The target is an ATP-dependent DNA ligase family profile domain-containing protein.

Target sequence: MSVHPSSDAPRVLPVLSPMLAVIGPPPGPEAEAEYAYETLWNGARVIVHLPGNGSLQLLAGNGMDVTDQYPELQALAALLPGPEAVLDGEIVARDLEGRPSVQRLQQRMSLHHPDAIAHGARDLPVRLMLFDILHLGEPTVHLPYTARRDLLDDLALAGPAVAVPAAWPSMAAEAMEQSAIEGYDGVVAKRLTSPYLPGRRSRDWIKIKHLDSDTDTDK

Starting minibinder sequence: GVSYEELEREAREITKEIIELLRKNGFIVRKLGVPGMLAVRKNGNSPPVLIIVRPPYDESKTEVEVIVDGRKENREEIVRILEEFERRYRRRKQ

Structure prediction before any mutation:
């Protein structure tokens, strides 16, 4: 055996575009058990780069660096400050009642001056919902969804600004109910055996929105 | 040479020995969901160090690789312990 400590020099992490979902239809009844179900987040997609030096970089889906917009998310670097990693997640904002607020997120995204950003981080904090892992010391995109989730869950990434939300293997109804209770638009079905496909749209990920029963006419 | 299957078996054995060794040295060792991947902490609040035990990707190499990734101040003691283990392990294999 041979021991290989990591270099003190910054390592070049892979630049990976977010995997994209198709919009329905849901898996048929025979295929439902082949998927896990996760909340469909109403936020801003980000790829998180942790080069292992105590810093963090946030890249939007279009590759724009948004790191300076969300200083409260630097807390993730403290939770995983050593290993190099690339994570997939969604930045969400919530109102005072804990419901998703696109309006609060848009307010945060519009801040450009450092003082305004710092005040926004205190008064309008966002949370980063992490749902996939693309690199942990080495690439993980080729692992099946189940293995990537096991890795991500085992890192125990949790804090006021960061969460790894639940997944419901084969349990679409429970995921849909929880999504509705929390005020989100639906769920994403993710095929249990699927690799991560950077930048690609695939039926391995399927967005499933709540029925129109949530319209104003249902009040 | 050495087959990939033999290297895989050796990697599993080395992983078990590394877990025991680091726990005896007071580290908290968590097995991650991929064989040979470990998260190692000095205590519950310290930053983790990642250890990956695997066959070499380079087919011309015949030794299991032990990768240690983490913040320098956290990994230095672990590296010293594992380098001492490496020397003992090589003597056993001779």
């Amino acid at each position: 055996m041979s021991v290989h400590p990591s270099s003190d020099a910054p390592r070049v992490l892979p630049v990976l575009s977010p995997m994209l979902a198709v919009i329905g239809p849901p898996p048929g009844p025979e295929a439902e058990a082949e998927y896990a179900y996760e909340t469909l987040w109403n936020g801003a997609r980000v790829i998180v780069h942790l080069p292992g030096n105590g810093s963090l970089q946030l890249l939007a889906g279009n590759g724009m660096d948004v790191t300076d917009q969300y200083p409260e998310l630097q807390a993730l670097a403290a939770l995983l400050p050593g290993p190099e990693a690339v994570l997939d997640g969604e930045i969400v904002a919530r109102d005072l009642e804990g419901r998703p607020s696109v309006q609060r997120l848009q307010q945060r995204m519009s801040l450009h001056h450092p003082d305004a950003i710092a005040h926004g981080a205190r008064d309008l904090p966002v949370r980063l919902m992490l749902f996939d892992i693309l690199h942990l010391g080495e690439p993980t995109v080729h692992l099946p969804y189940t293995a990537r989730r096991d890795l991500l869950d085992d890192l125990a990434l949790a804090g006021p600004a960061v969460a790894v939300p639940a997944a419901w293997p084969s349990m679409a109804a429970e995921a849909m109910e929880q999504s509705a209770i929390e005020g989100y638009d639906g769920v994403v079905a993710k095929r249990l055996t699927s690799p991560y496909l950077p930048g690609r749209r695939s039926r391995d990920w399927i967005k499933i929105k709540h029925l129109d029963s949530d319209t104003d006419t249902d009040k | 040479g050495v087959s990939y299957e033999e290297l895989e078996r050796e990697a599993r054995e080395i992983t078990k020995e590394i877990i025991e060794l680091l726990r005896k040295n007071g580290f908290i060792v968590r097995k991650l969901g991929v064989p040979g991947m470990l998260a190692v902490r000095k205590n519950g609040n310290s930053p983790p160090v990642l250890i990956i035990v695997r066959p070499p990707y380079d087919e011309s190499k015949t030794e299991v690789e032990v990768i240690v990734d983490g913040r320098k101040e956290n990994r230095e003691e672990i590296v010293r312990i594992l380098e001492e283990f490496e020397r003992r392990y090589r003597r056993r294999k001779q």

All structures and binding effects described here are computational predictions, not experimental measurements.

## Step 1: I67P

What is the expected affinity change when the starting binder takes the mutation I67P? A large decrease.

Binder I67 lies in strand 4 and rests against target H4. Its neighbours V64, V66 and V68 form backbone hydrogen bonds with target S2, H4 and S6, pairing the two chains as in a β-sheet. With proline, no reliable binding arrangement emerges. Proline lacks an amide hydrogen and restricts the backbone, so it probably distorts the strand that makes this pairing. The starting design remains the current lead.

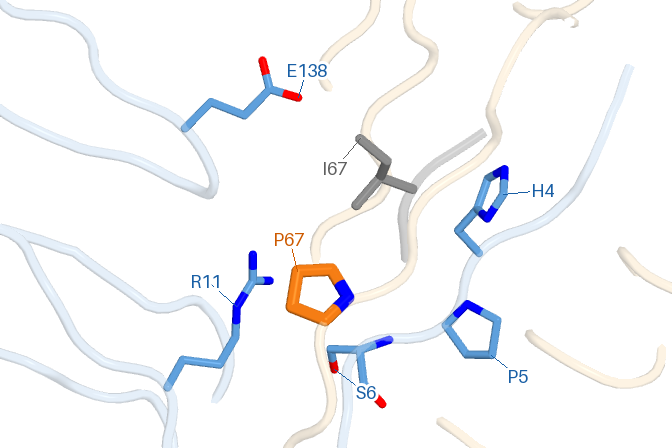
I67P overlaid on the earlier design's pose, with the old side chain in gray, the new one in orange, and target H4, P5, S6, R11 and E138 in blue. Throughout, dashed lines are the polar contacts of just the one model drawn; the description keeps to bonds found in a majority of the models.

## Step 2: I52L and R90W

Should I52L and R90W go into the affinity-maturation round? No; together they are predicted to undermine binding severely.

In the current lead, I52 in strand 3 lies against target G137 and E138, while R90 in helix 2 hydrogen-bonds to the backbone of target M1. The double mutant cannot be placed on the target with confidence. Leucine gives up the β-branching that suits a strand, and tryptophan lacks arginine's flexible reach. Either could be responsible, and neither is kept.

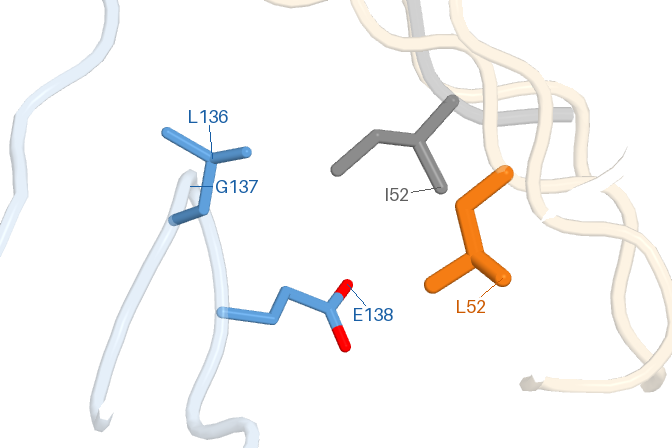
Binder mutation I52L beside target L136, G137 and E138.

## Step 3: R54E

Would you expect R54E to destabilise the binder–target complex? Yes, the complex is predicted to be strongly destabilised.

Binder R54, in strand 3, lies against target E138 and forms a salt bridge with it. Glutamate reverses the charge, and the variant has no well-defined binding mode. Loss of the salt bridge is the likely cause, perhaps compounded by repulsion between the two carboxylates. R54 stays.

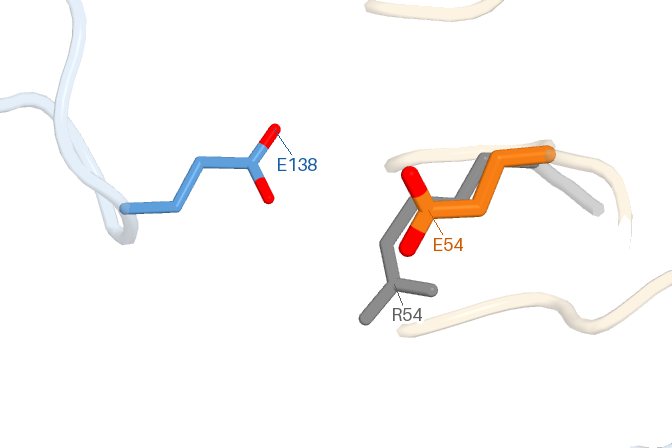
Binder mutation R54E beside target E138.

## Step 4: I67P and D69N

Verdict on I67P with D69N? Highly detrimental, according to the prediction.

Both positions lie in binder strand 4. I67 touches target H4, while D69 hydrogen-bonds to target S6 and the backbone of target E84, close to that residue's negative charge. Asparagine could in principle ease the repulsion and still form hydrogen bonds, but no dependable complex emerges. Since I67P is very damaging alone, this step says little about D69N. Both are discarded.

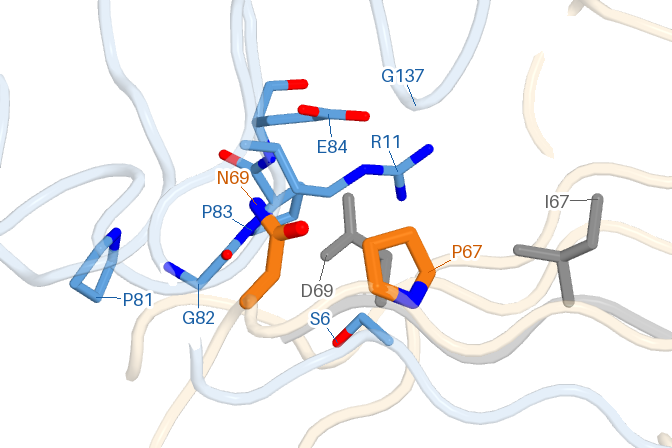
D69N and I67P overlaid on the earlier design's pose, near target S6, R11, P83, E84 and G137.

## Step 5: R54N

What is the expected affinity change for the R54N variant? A steep decrease.

Asparagine is polar, but it is short and neutral and cannot reproduce the salt bridge from binder R54 to target E138. The binder's placement becomes uncertain. This suggests that losing arginine is enough to do harm, even without the charge reversal of step 3. The current lead is unchanged.

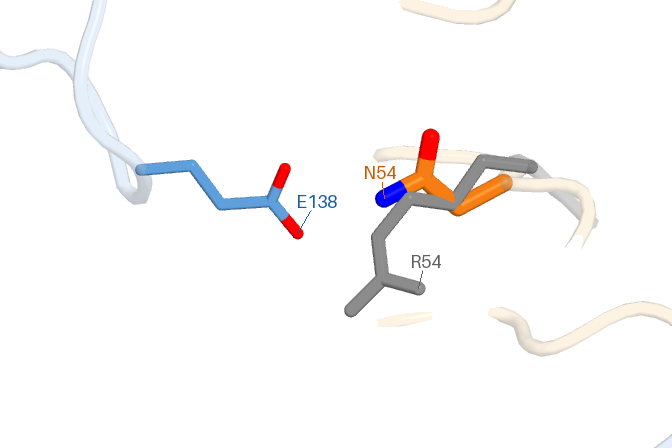
R54N overlaid on the earlier design's pose, near target E138.

## Step 6: R54Y

Should R54Y be taken into affinity maturation? No; modelled binding is much weaker.

Tyrosine offers bulk and a hydroxyl group that might hydrogen-bond to target E138, yet the variant finds no convincing fit. Size and polarity apparently cannot stand in for the long, positively charged side chain at this strand 3 position. The binder keeps R54.

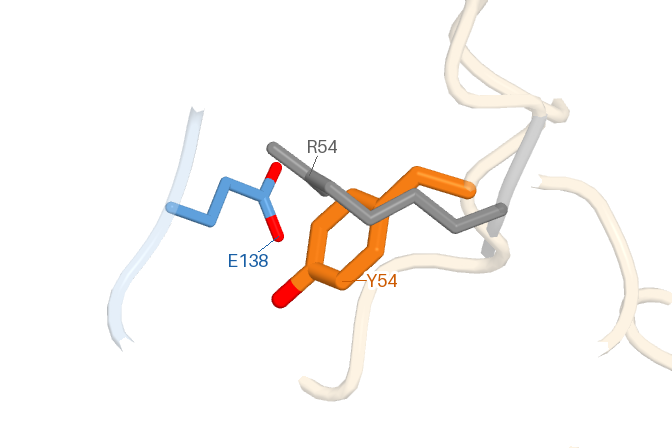
R54Y superimposed on the earlier design's pose, near target E138.

## Step 7: Y57R and I67P

Would you expect Y57R with I67P to destabilise the complex? Yes, the predicted loss of stability is large.

Binder Y57 sits in a loop, where it touches and hydrogen-bonds to target E138, and binder I67 meets target H4. Arginine could plausibly pair with E138, but the variant's position is too uncertain to tell. The proline is enough to account for the outcome, leaving the effect of Y57R unknown. Neither mutation is carried forward.

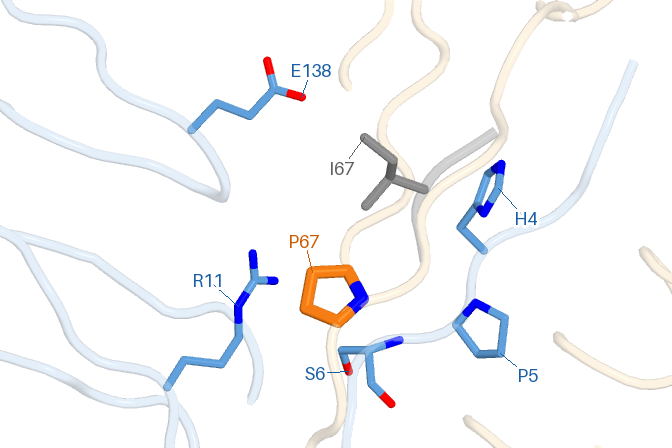
I67P overlaid on the earlier design's pose, among target H4, P5, S6, R11 and E138.

## Step 8: G70K

Verdict on G70K? Predicted to be very detrimental.

Binder G70, in the loop after strand 4, only grazes target S6, G82 and P83. With lysine there, no clear bound arrangement remains. Those faint contacts do not explain so large an effect. Glycine may permit a turn that other residues find difficult, or there may be too little room for a long side chain. G70 is retained.

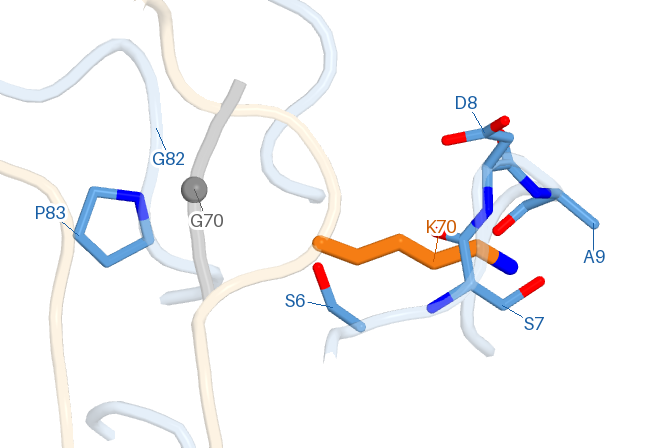
G70K overlaid on the earlier design's pose, near target S6, S7, D8, A9, G82 and P83.

## Step 9: V34A and M37F

What is the expected affinity change for V34A combined with M37F? A large increase.

Binder loop residue 34 keeps its contact with target L151 as valine shrinks to alanine. In strand 2, F37 preserves methionine's contacts with target L136 and L151 and also reaches T140. Elsewhere, binder D69 gains contact with target E84 and G137.

The aromatic ring plausibly covers the leucine patch more fully, and the smaller alanine may make room for it. Because the mutations arrive together, neither can be credited alone. The double mutant becomes the current lead.

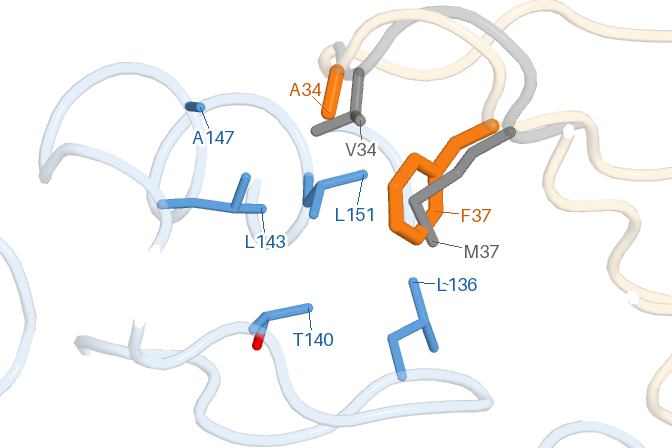
Binder mutations M37F and V34A beside target L136, T140, L143, A147 and L151.

## Step 10: R71F

Should R71F go into the affinity-maturation round? No; it is predicted to weaken binding greatly.

In the current lead, loop residue R71 rests against target G82. The phenylalanine variant has no trustworthy placement. A glycine in a target loop offers little hydrophobic surface, so a rigid aromatic ring may suit this spot less well than a flexible, polar arginine. The mutation is dropped.

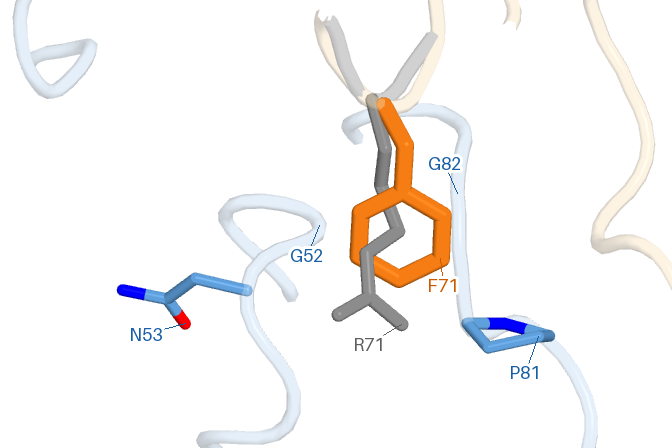
R71F overlaid on the earlier design's pose, near target G52, N53, P81 and G82.

## Step 11: I67P

With V34A and M37F in place, would you expect I67P to destabilise the complex? Yes, the modelled complex is far less stable.

Binder I67 still contacts target H4 in the current lead, and proline again leaves the binding mode unresolved. The gains of step 9 apparently cannot compensate for a disturbed strand 4. Isoleucine stays.

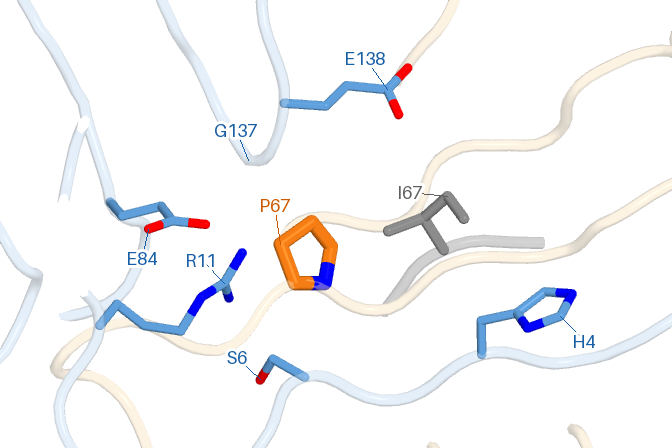
I67P superimposed on the earlier design's pose, among target H4, S6, R11, E84, G137 and E138.

## Step 12: I52V and I67P

Verdict on I52V with I67P? Strongly detrimental to predicted binding.

Binder I52 meets target G137 and E138, and binder I67 meets target H4. Valine keeps isoleucine's β-branching and is only one carbon smaller, but the variant gives no reliable complex in which to judge it. As in steps 4 and 7, the proline probably masks whatever its partner mutation does. The current lead stands.

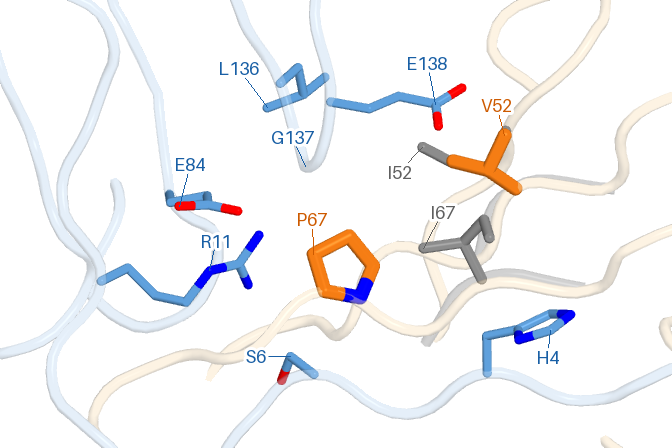
I67P and I52V overlaid on the earlier design's pose, near target H4, S6, L136, G137 and E138.

## Step 13: E76R

What affinity change is expected for the E76R variant? A sharp decrease.

Binder E76, in helix 2, makes no consistent contact with the target, yet the arginine variant loses a well-defined bound position. The contacts do not explain this. One possibility is that another positive charge near binder K72 and R75 unsettles this part of the helix. E76 is kept.

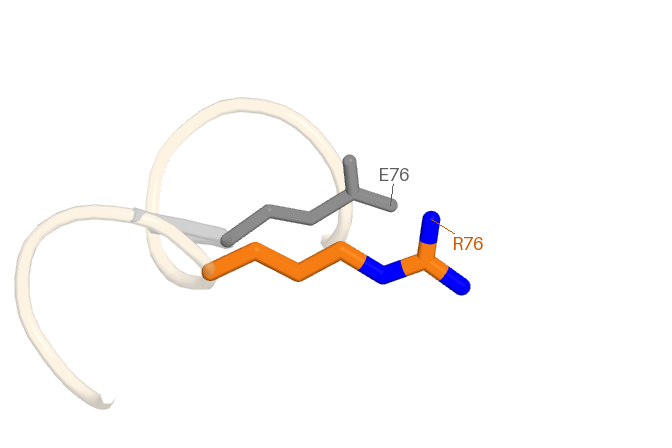
Binder mutation E76R, with no target residue close enough to be drawn.

## Step 14: A39M

Does A39M belong in the affinity-maturation round? Yes; it is predicted to boost binding substantially.

Binder A39, in strand 2, has no lasting contact with the target. Methionine reaches just far enough to brush target L80, P83 and L155. Meanwhile, binder D69 loses both its packing against target E84 and its unfavorable closeness to that charge, and binder K72 stops packing against target D8.

The new contacts are light for so large a gain. Methionine may fill a hydrophobic gap at the interface, and reduced repulsion at D69 may also help. A39M joins V34A and M37F in the current lead.

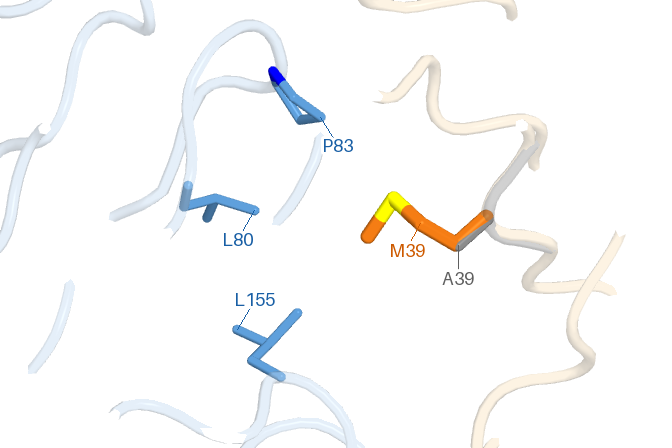
Binder mutation A39M beside target L80, P83 and L155.

## Step 15: R54V

Would you expect R54V to destabilise the complex? Yes, the complex is predicted to be less stable.

Valine at binder position 54 loses the salt bridge to target E138 and makes no steady contact in its place. Binder Y57 also loses its hydrogen bond and packing with E138, and binder E86 loses its hydrogen bond to the backbone of target V3. New contacts from binder I52, E63 and I67, to target G137, S2 and E138 respectively, do not make up the difference.

Arginine thus seems both to engage E138 and to hold it where Y57 can reach. The penalty is milder than for the earlier R54 mutations, perhaps because the rest of the interface has improved, though the substitution also differs. R54 remains.

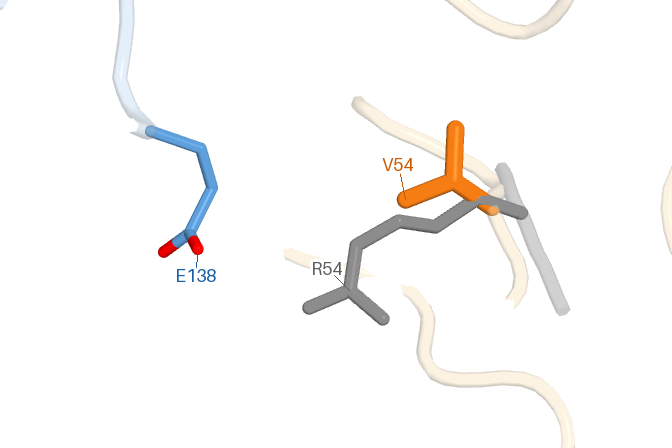
Binder mutation R54V beside target E138.

## Step 16: V79R and Y89R

Verdict on V79R with Y89R? Detrimental to computed binding.

Both positions are in binder helix 2. V79 sits against target P5, whereas R79 touches and hydrogen-bonds to target S6. Y89 lies against target M1, which R89 hardly reaches.

Elsewhere, binder V68 loses its backbone hydrogen bonds to target H4 and S6, binder P47 leaves target P81, and binder D69 again approaches the like charge of target E84. In return, binder V64 gains contact with target M1, and binder E65 a hydrogen bond to target H4. Exchanging nonpolar packing for charged side chains appears to loosen the strand pairing, although the two mutations' effects cannot be separated. Neither is adopted.

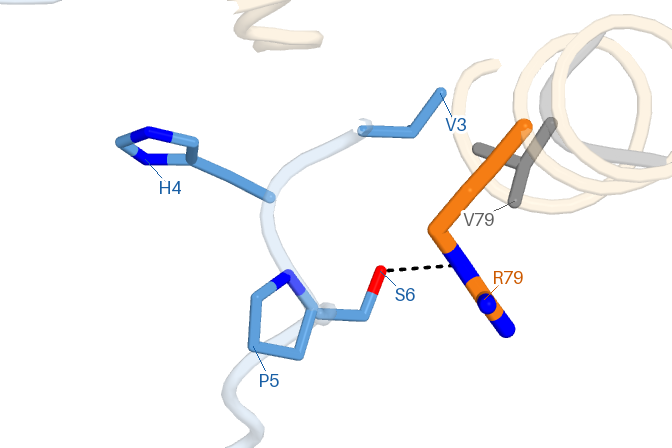
Binder mutation V79R beside target V3, H4, P5 and S6.

## Step 17: V68P

What is the expected affinity change for the V68P variant? A large decrease.

Binder V68, in strand 4, forms backbone hydrogen bonds with target H4 and S6. Proline has no amide hydrogen to donate, so it probably breaks this pairing directly, and no credible bound arrangement is found. The current lead keeps V68.

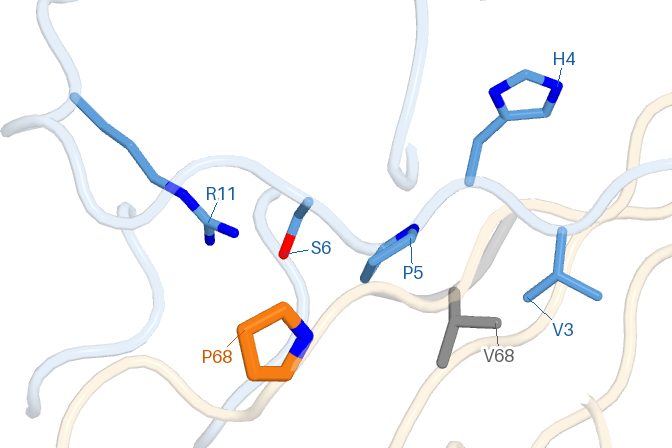
V68P overlaid on the earlier design's pose, among target V3, H4, P5, S6 and R11.

## What the target wants from a binder

The best design carries V34A, M37F and A39M. It has a confidently modelled interface and is predicted to bind far better than the starting design.

Final sequence: GVSYEELEREAREITKEIIELLRKNGFIVRKLGAPGFLMVRKNGNSPPVLIIVRPPYDESKTEVEVIVDGRKENREEIVRILEEFERRYRRRKQ

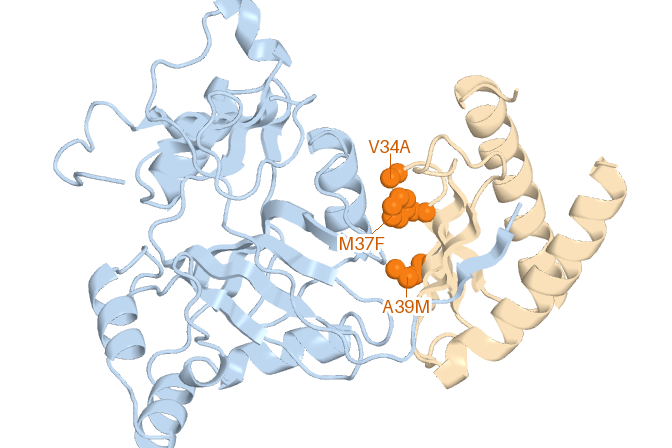
The whole final complex, with the target in pale blue, the binder in pale orange, and side chains that differ from the start as orange spheres.

The predictions favor a regular binder strand paired with the target's N-terminal segment, with the backbones of binder V64, V66 and V68 bonded to target S2, H4 and S6. Around it, hydrophobic and aromatic side chains cover the target: binder I14, F85 and Y89 on M1, L82 on V3, and V79 on P5.

They also favor nonpolar coverage of the target's leucine-rich surface. This means small A34 together with aromatic F37 over target L136, T140 and L151, and a long, flexible M39 reaching toward target L80, P83 and L155. Both predicted improvements come from mutations facing this surface.

Among the charged contacts, arginine at binder position 54 has the strongest support, outperforming every replacement tried and sharing target E138 with binder Y57. The final model also pairs binder K72 and R75 with target D8, and binder D69 with target R11, though no step isolates those salt bridges.

The predictions argue against proline at binder positions 67 and 68, against replacing R54, and against the pairs I52L with R90W and V79R with Y89R. They also favor keeping binder G70, R71 and E76, where little or no target contact does not make a position safe to change.